# Nanobody mutations at a helical face of a SiaC family protein

The nanobody covers a mostly helical surface of a SiaC family regulatory phosphoprotein domain-containing protein from Bacteroidota. One helix presents glutamates beside hydrophobic side chains and runs into a short loop, while a neighbouring helix offers a leucine flanked by basic residues. All structures and outcomes here are computed, and none comes from measurement.

Target sequence: MESILIEATHSTPAINFNMDGRLMIEGRSLPEDVNKFYKPLIEWIVKLAAESVKMDINLEYLNSASSKKLLELLRIMDANSRIKSLIVNWHYEEGDDDSLEMGQIFEEVLNRAIFHYHEYAEAA

Starting nanobody: EVQLVESGGGLVEAGGSLRLSCVASGLTLSTSFLAWFRQVPGQEREFVSHIGRKYGYTYYADSVKGRFTISRDNAKNAMYLQMNELKPDDTAVYYCAAIDDLLVNIRPADGYDFWGQGTQVTVSS

Predicted starting complex, target first:
């Protein structure tokens, strides 16, 4: 099992999924084929053996289909009893109420993941 | 058997207040995602407000923000909508909606499984 590293495009986020449980998704998610983009990520998450997971999520834009896939990734980890600690660092731009709302909805759906919200200043 | 029953609707003058209630049976509201929607004849149901099941985060449509307050009473298995500073544009049938399963997006009506029959709110000028 190897780490996943994917560079961002205008419509797909950067991915850095490490076998040691340090996970990152950053950028914009509006791929033309949501299932094709997220399928290998979901398959990788199913096999993750790390006992401590910290996921940094920093999405400037996330369409409805992508939000379902991101939640699926999180639910798989939330339900995996081998993962003893699941921390989600939810990053959002100051004033982006839609992003904060989405993070809070995800937190309400999950059973044991611990969310930390990180507001950052709007880029000049 | 799940039943959601709204009450508290009626006729009120602009600027007035109403408090809507939704009482559930067959469903435990304290572990459910809850929302209010409203509908004017000939239009689709419009999102009004939502309250989360775990931490109770609340959300409002822009048109009602600051005037409406959603709440729940777990002891009575009930949800409420306090509506202040009512306007003629608030005239609609108000529906209680709930789901006790997965919810990804709180605003579309098709995300909710259980619905009441509605209560009429009429705001006169």
């Amino acid at each position: 099992m190897e780490s996943i590293l994917i560079e961002a495009t205008h419509s797909t986020p950067a991915i850095n999924f490490n076998m040691d449980g340090r996970l990152m998704i950053e950028g914009r998610s509006l791929p033309e084929d949501v299932n094709k983009f997220y399928k290998p990520l979901i398959e990788w998450i199913v096999k993750l053996a790390a006992e401590s997971v910290k996921m940094d999520i920093n999405l400037e834009y996330l369409n409805s289909a992508s939000s379902k896939k991101l939640l699926e990734l999180l639910r798989i980890m939330d339900a995996n009893s081998r993962i003893k600690s699941l921390i989600v660092n939810w990053h959002y731009e100051e004033g982006d109420d839609d992003s904060l709302e989405m993070g809070q909805i995800f937190e309400e759906v999950l059973n044991r993941a611990i969310f930390h919200y990180h507001e950052y200043a709007e880029a000049a | 058997e799940v039943q959601l029953v709204e009450s508290g609707g009626g006729l009120v003058e602009a600027g007035g207040s109403l408090r809507l209630s939704c009482v559930a049976s067959g469903l435990t509201l304290s572990t459910s995602f809850l929302a209010w929607f409203r509908q004017v004849p000939g239009q689709e149901r419009e999102f009004v407000s939502h309250i989360g099941r775990k931490y109770g985060y609340t959300y409002y449509a822009d048109s009602v923000k600051g005037r409406f307050t959603i709440s729940r009473d777990n002891a009575k298995n009930a949800m409420y909508l306090q509506m202040n500073e009512l306007k003629p544009d608030d005239t609609a049938v108000y529906y209680c909606a709930a789901i006790d399963d997965l919810l990804v997006n709180i605003r579309p009506a098709d995300g909710y499984d259980f619905w009441g029959q509605g209560t009429q709110v009429t705001v006169s000028s």

Residues are numbered sequentially along each chain, not by an antibody scheme. Each mutation is made in the incumbent, the best design so far, and judged against it.

## 1. Y57A

Y57A, in CDR2, is predicted to impair binding. Binder Tyr57 lies against target Gln104, Glu107 and Glu108, hydrogen bonding to Glu107 and, through its backbone, to Glu108. The alanine variant has no reliable pose, plausibly because a methyl group cannot cover the same stretch of helix.

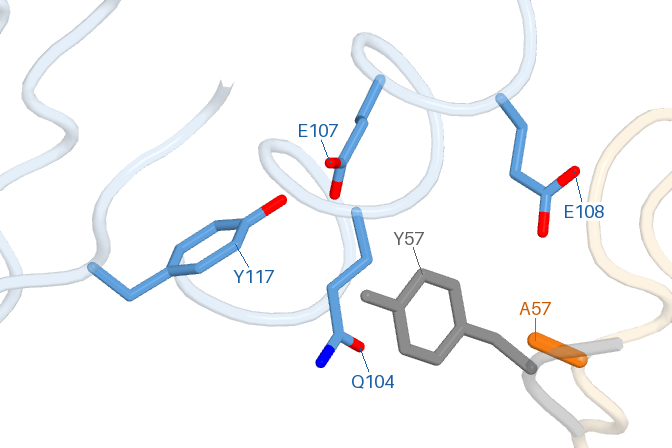
Y57A, with the old side chain gray, the new one orange and target Gln104, Glu107, Glu108 and Tyr117 blue. Dashes in these pictures mark polar contacts in a single prediction; a bond that most other predictions lack is treated as absent in the text.

## 2. Y57Q

The calculation disfavors Y57Q. Glutamine can form hydrogen bonds but lacks the flat ring that rests on the target helix, and the variant cannot be placed with confidence. Polarity alone seems a poor substitute for tyrosine.

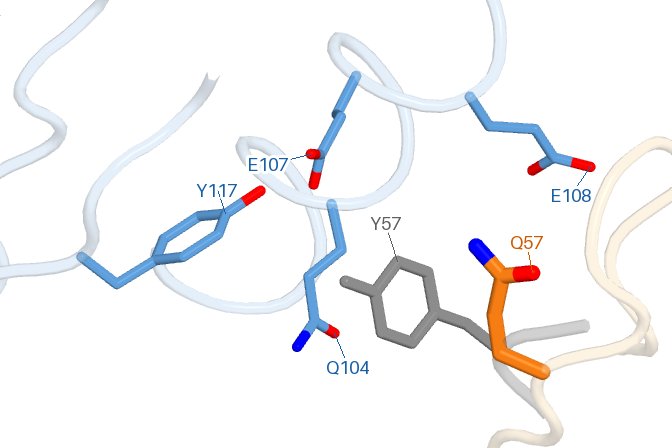
Y57Q beside target Gln104, Glu107, Glu108 and Tyr117.

## 3. K54L

For K54L, in CDR2, the predicted effect is negative. Binder Lys54 touches target Glu108 and hydrogen bonds to the backbone of Leu110 and Asn111, just past the helix end. Leucine has no side-chain donor to offer there, which may be why no dependable complex emerges.

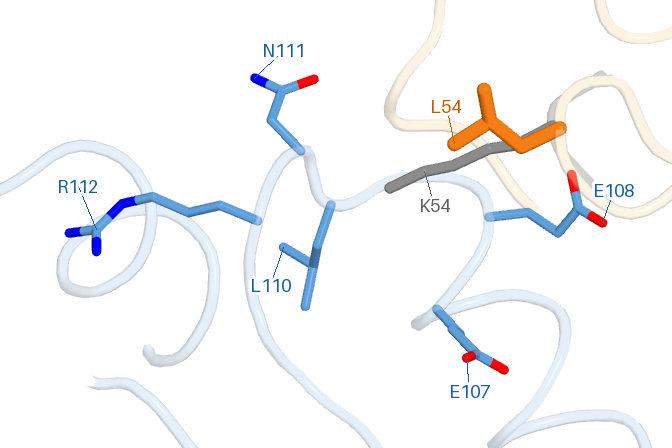
K54L laid onto the earlier design's pose, near target Glu108, Leu110 and Asn111.

## 4. Y57P

Y57P is expected to hurt binding. Proline removes the ring and hydroxyl that face the target helix, and it also constrains the CDR2 backbone. With the variant's placement uncertain, these possible costs cannot be separated.

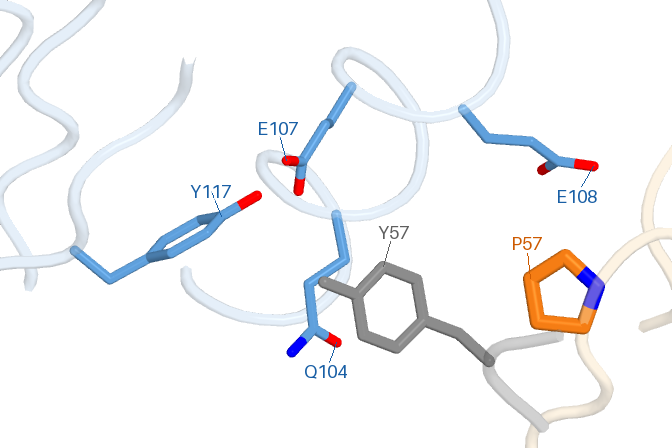
Y57P with target Gln104, Glu107, Glu108 and Tyr117.

## 5. R107D

R107D, in CDR3, has a negative predicted effect. Binder Arg107 forms a salt bridge with target Glu101, so aspartate would exchange an attractive pair for like charges. The model finds no convincing pose.

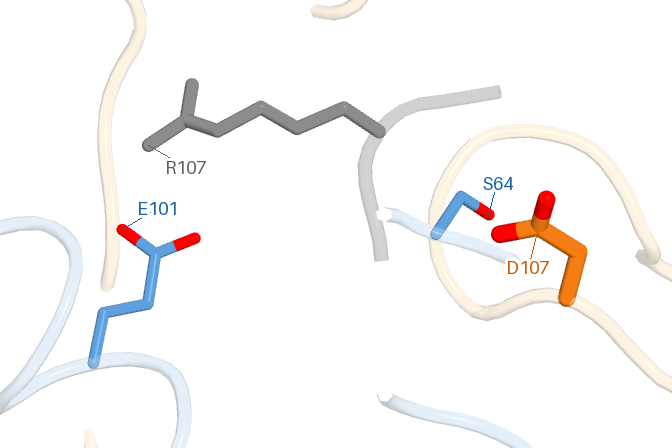
R107D superimposed on the earlier design's pose, with target Ser64 and Glu101.

## 6. L102P

The CDR3 mutation L102P is disfavored by the calculation. Binder Leu102 rests against target Leu71 and Arg75, whereas the proline variant has no well-defined binding mode. Lost packing or a constraint that this version of the loop cannot accommodate could be responsible.

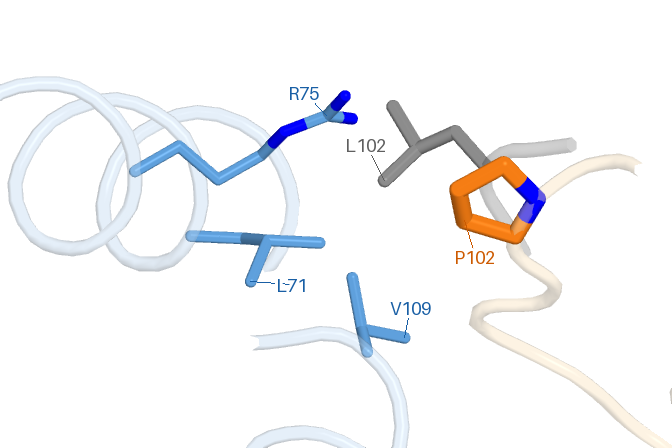
L102P near target Leu71, Arg75 and Val109.

## 7. R107A

R107A is predicted to weaken binding. Alanine gives up the salt bridge to target Glu101 without adding a negative charge, yet the pose is again unreliable. This suggests that arginine itself contributes, and that repulsion is not the whole explanation for R107D.

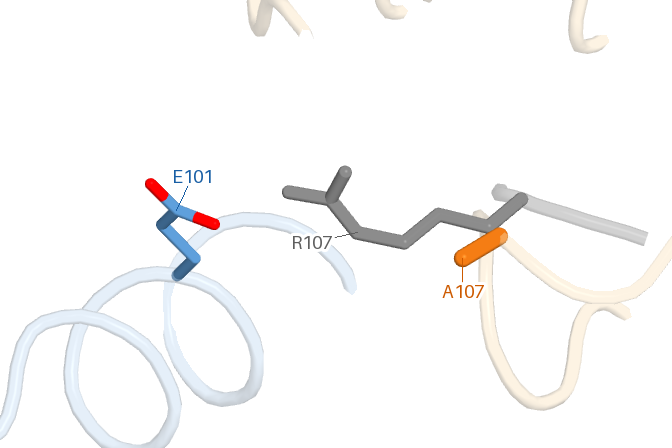
R107A and target Glu101.

## 8. I106L

The predicted effect of I106L, in CDR3, is negative. Binder Ile106 sits against target Glu101 and Ile105, and its isomer leucine yields no trustworthy complex. Since size and hydrophobicity hardly change, the position of the side-chain branch probably matters.

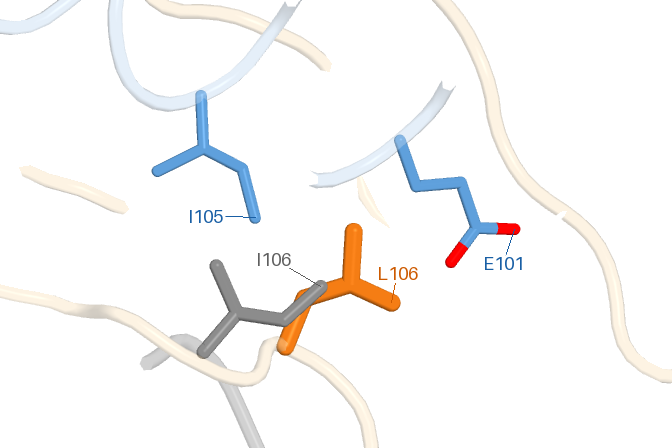
I106L beside target Glu101 and Ile105.

## 9. Y55H

Y55H, in CDR2, is predicted to improve binding and is carried forward. Like tyrosine, histidine lies against target Glu107 and Glu108 and bonds to Glu108 through its backbone, but it adds a hydrogen bond to Glu107.

Nearby, binder Lys54 trades its bond to the backbone of target Asn111 for one to the backbone of Glu107, while binder Gly56 and Tyr57 lose their backbone bonds to Glu108. The gain may reflect the smaller side chain and resettled loop as much as the new histidine bond.

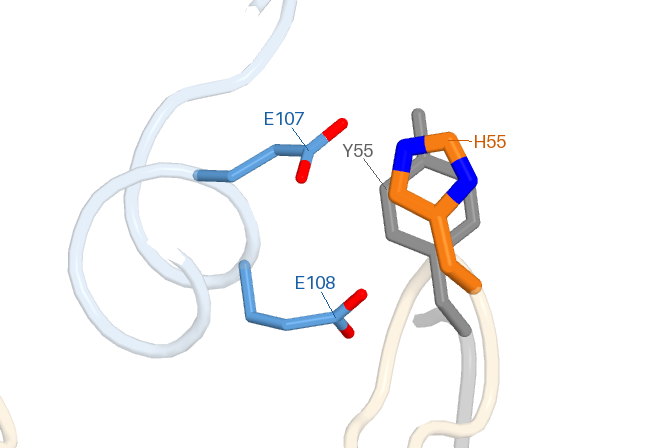
Y55H with target Glu107 and Glu108.

## 10. F33E

F33E, in CDR1, is expected to hurt relative to the new incumbent. Binder Phe33 covers target Glu108 and Val109. Glutamate would put a negative charge beside an acid and a hydrophobic side chain, a likely reason that the variant lacks a credible pose.

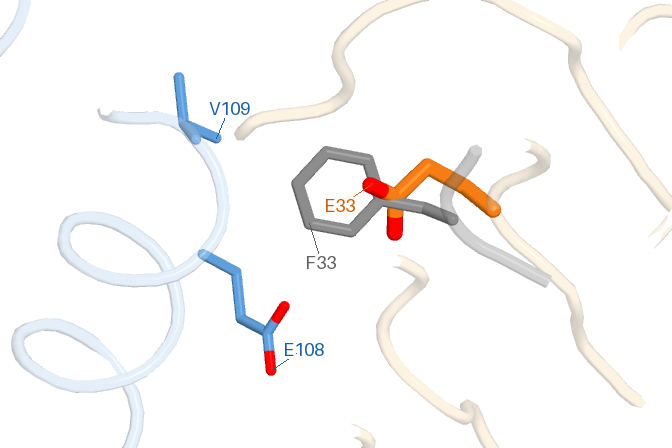
F33E near target Glu108 and Val109.

## 11. L103G

The calculation favors L103G, in CDR3, and it joins Y55H in the incumbent. Both leucine and glycine only graze target Ile105 and Val109, so the contact changes lie with the neighbours. Binder Leu102 gains a backbone hydrogen bond to target Arg75, and binder Val104 now reaches target Leu71 and Phe106. Glycine's backbone freedom may let the loop settle more closely.

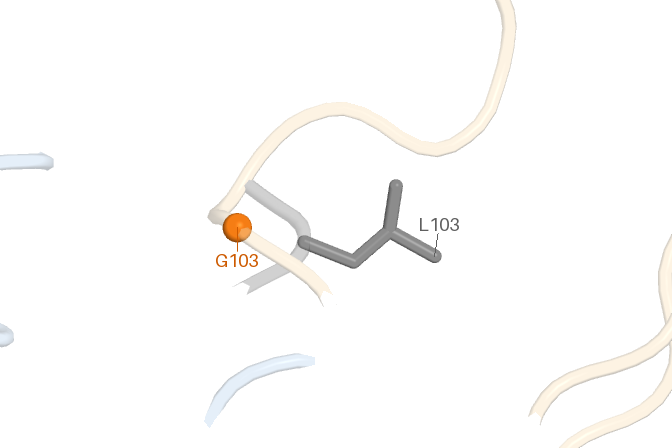
L103G, with no target residue close enough to be drawn.

## 12. Y57D

Y57D has a negative predicted effect. The incumbent's tyrosine contacts target Gln104 and Glu108 and hydrogen bonds to Glu107, while aspartate merely brushes Gln104. Binder Lys54 and His55 lose their backbone bonds to Glu108, and His55 also loses its packing there.

New contacts from binder His50 to target Glu108 and binder Tyr59 to target Ile105 apparently do not compensate. A short acid seems ill suited to this acidic helix.

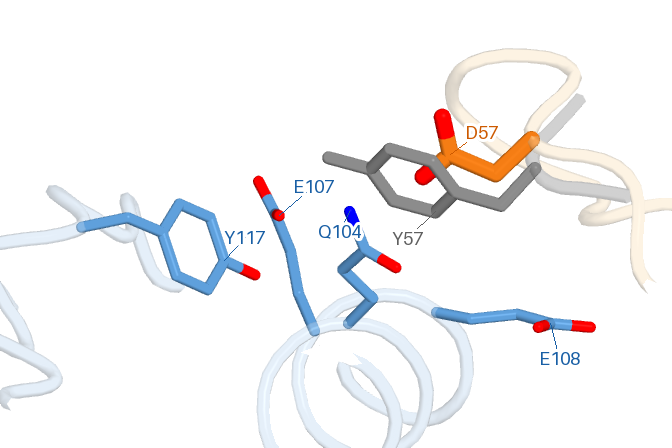
Y57D alongside target Gln104, Glu107, Glu108 and Tyr117.

## 13. G52F

G52F, in CDR2, is predicted to impair binding severely. Glycine scarcely meets target Glu108, whereas phenylalanine presses against Gln104, Ile105 and Glu108. However, binder Phe33 loses its packing on target Val109, binder Arg53 its bond to that residue's backbone, and binder Tyr57 its bond to target Glu107. The added ring probably wedges these neighbours out of position.

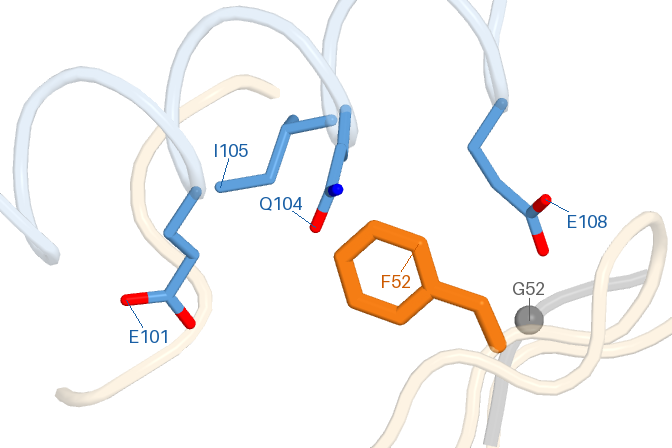
G52F among target Glu101, Gln104, Ile105 and Glu108.

## 14. V104I

The predicted effect of V104I, in CDR3, is about neutral, so the incumbent keeps valine. Isoleucine retains the contacts with target Lys68, Leu71 and Phe106 and also touches Ser67. There appears to be room for the extra carbon but little benefit from it.

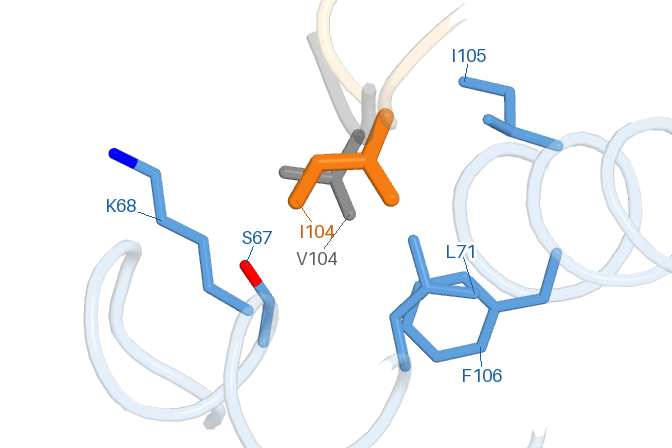
V104I with target Ser67, Lys68, Leu71, Ile105 and Phe106.

## 15. R107N

R107N is strongly disfavored by the calculation. Short, neutral asparagine cannot reproduce the salt bridge to target Glu101, and the complex is not reliably placed. Together with the aspartate and alanine results, this points to a need for positive charge, reach or both.

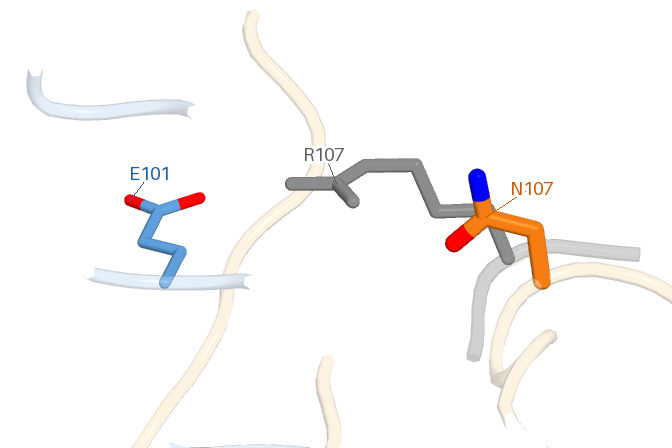
R107N beside target Glu101.

## 16. L102P

L102P, made in the present incumbent, is expected to help and is kept. Binder Leu102 bonds to target Arg75 through its backbone; proline gives up that bond and lies against target Val109.

The same mutation is disfavored in trial 6, before Y55H and L103G. The adjacent glycine may give the loop the freedom to accept a rigid proline, although no variant separates its influence from that of Y55H.

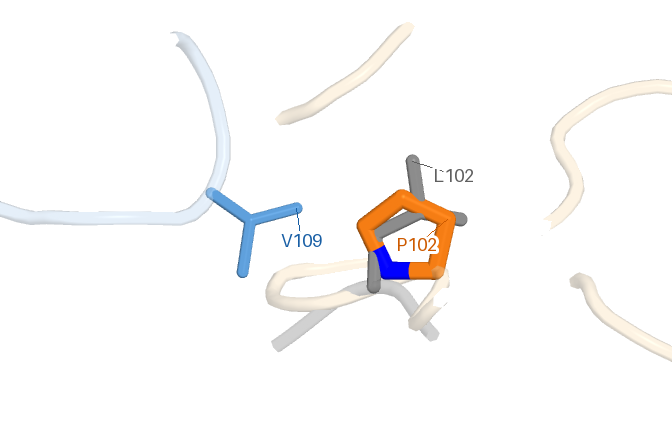
L102P with target Val109.

## 17. H55V

For H55V the predicted effect is positive, and valine enters the incumbent. It loses histidine's hydrogen bond to target Glu107 but keeps the packing against Glu107 and Glu108 and the backbone bond to Glu108. Binder Lys54 now leans on target Glu107, and binder Tyr57 regains its backbone bond to Glu108. The progression from tyrosine to histidine to valine suggests that compact fit matters more here than side-chain hydrogen bonding.

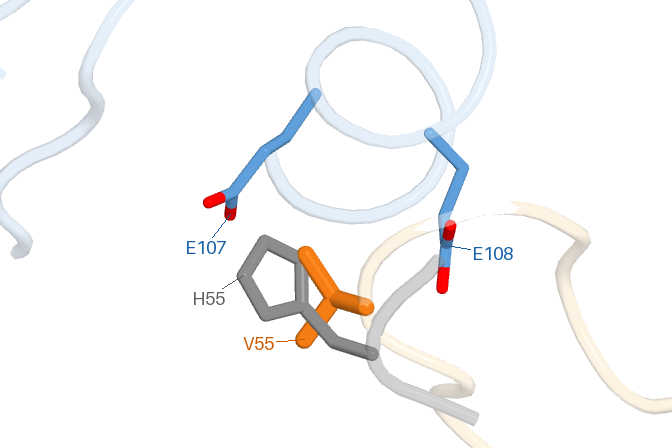
H55V near target Glu107 and Glu108.

## The resulting design

The best design carries Y55V, L102P and L103G, and the calculation favors it over the start by a large margin.

Final nanobody: EVQLVESGGGLVEAGGSLRLSCVASGLTLSTSFLAWFRQVPGQEREFVSHIGRKVGYTYYADSVKGRFTISRDNAKNAMYLQMNELKPDDTAVYYCAAIDDPGVNIRPADGYDFWGQGTQVTVSS

Its interface is confidently modelled. It includes a salt bridge from binder Asp101 to target Arg75 and a hydrogen bond from binder Arg53 to target Asn111, neither traceable to a single mutation.

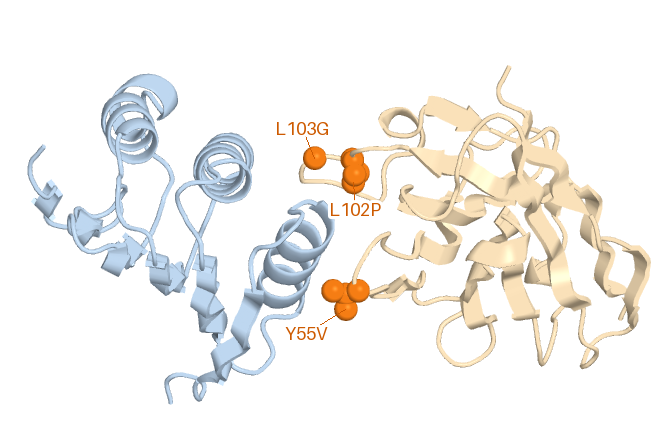
The whole final complex, with the target pale blue, the binder pale orange and side chains that differ from the start as orange spheres.

## What this target wants from a binder

The predictions favor a CDR2 that fits closely around target Glu108, with the backbone of binder residues 53 to 57 supplying hydrogen bonds. Binder Arg53 and Lys54 offer long donors to the target backbone at the helix end, while aromatic Phe33 and Tyr57 cover the helix surface. Glycine is preferred at binder position 52 and compact valine at 55.

In CDR3, the predictions favor binder Arg107 opposite target Glu101, with branched hydrophobic residues nearby: isoleucine at binder position 106 and either valine or isoleucine at 104. Proline at 102 is favored only in the background that includes Gly103, so the two are best taken together.

The changes to avoid, on this computed evidence, are acids at binder positions 33, 57 and 107, loss of the Tyr57 ring, removal of the basic side chains at 54 and 107, and bulk at 52 that gains contacts at its neighbours' expense.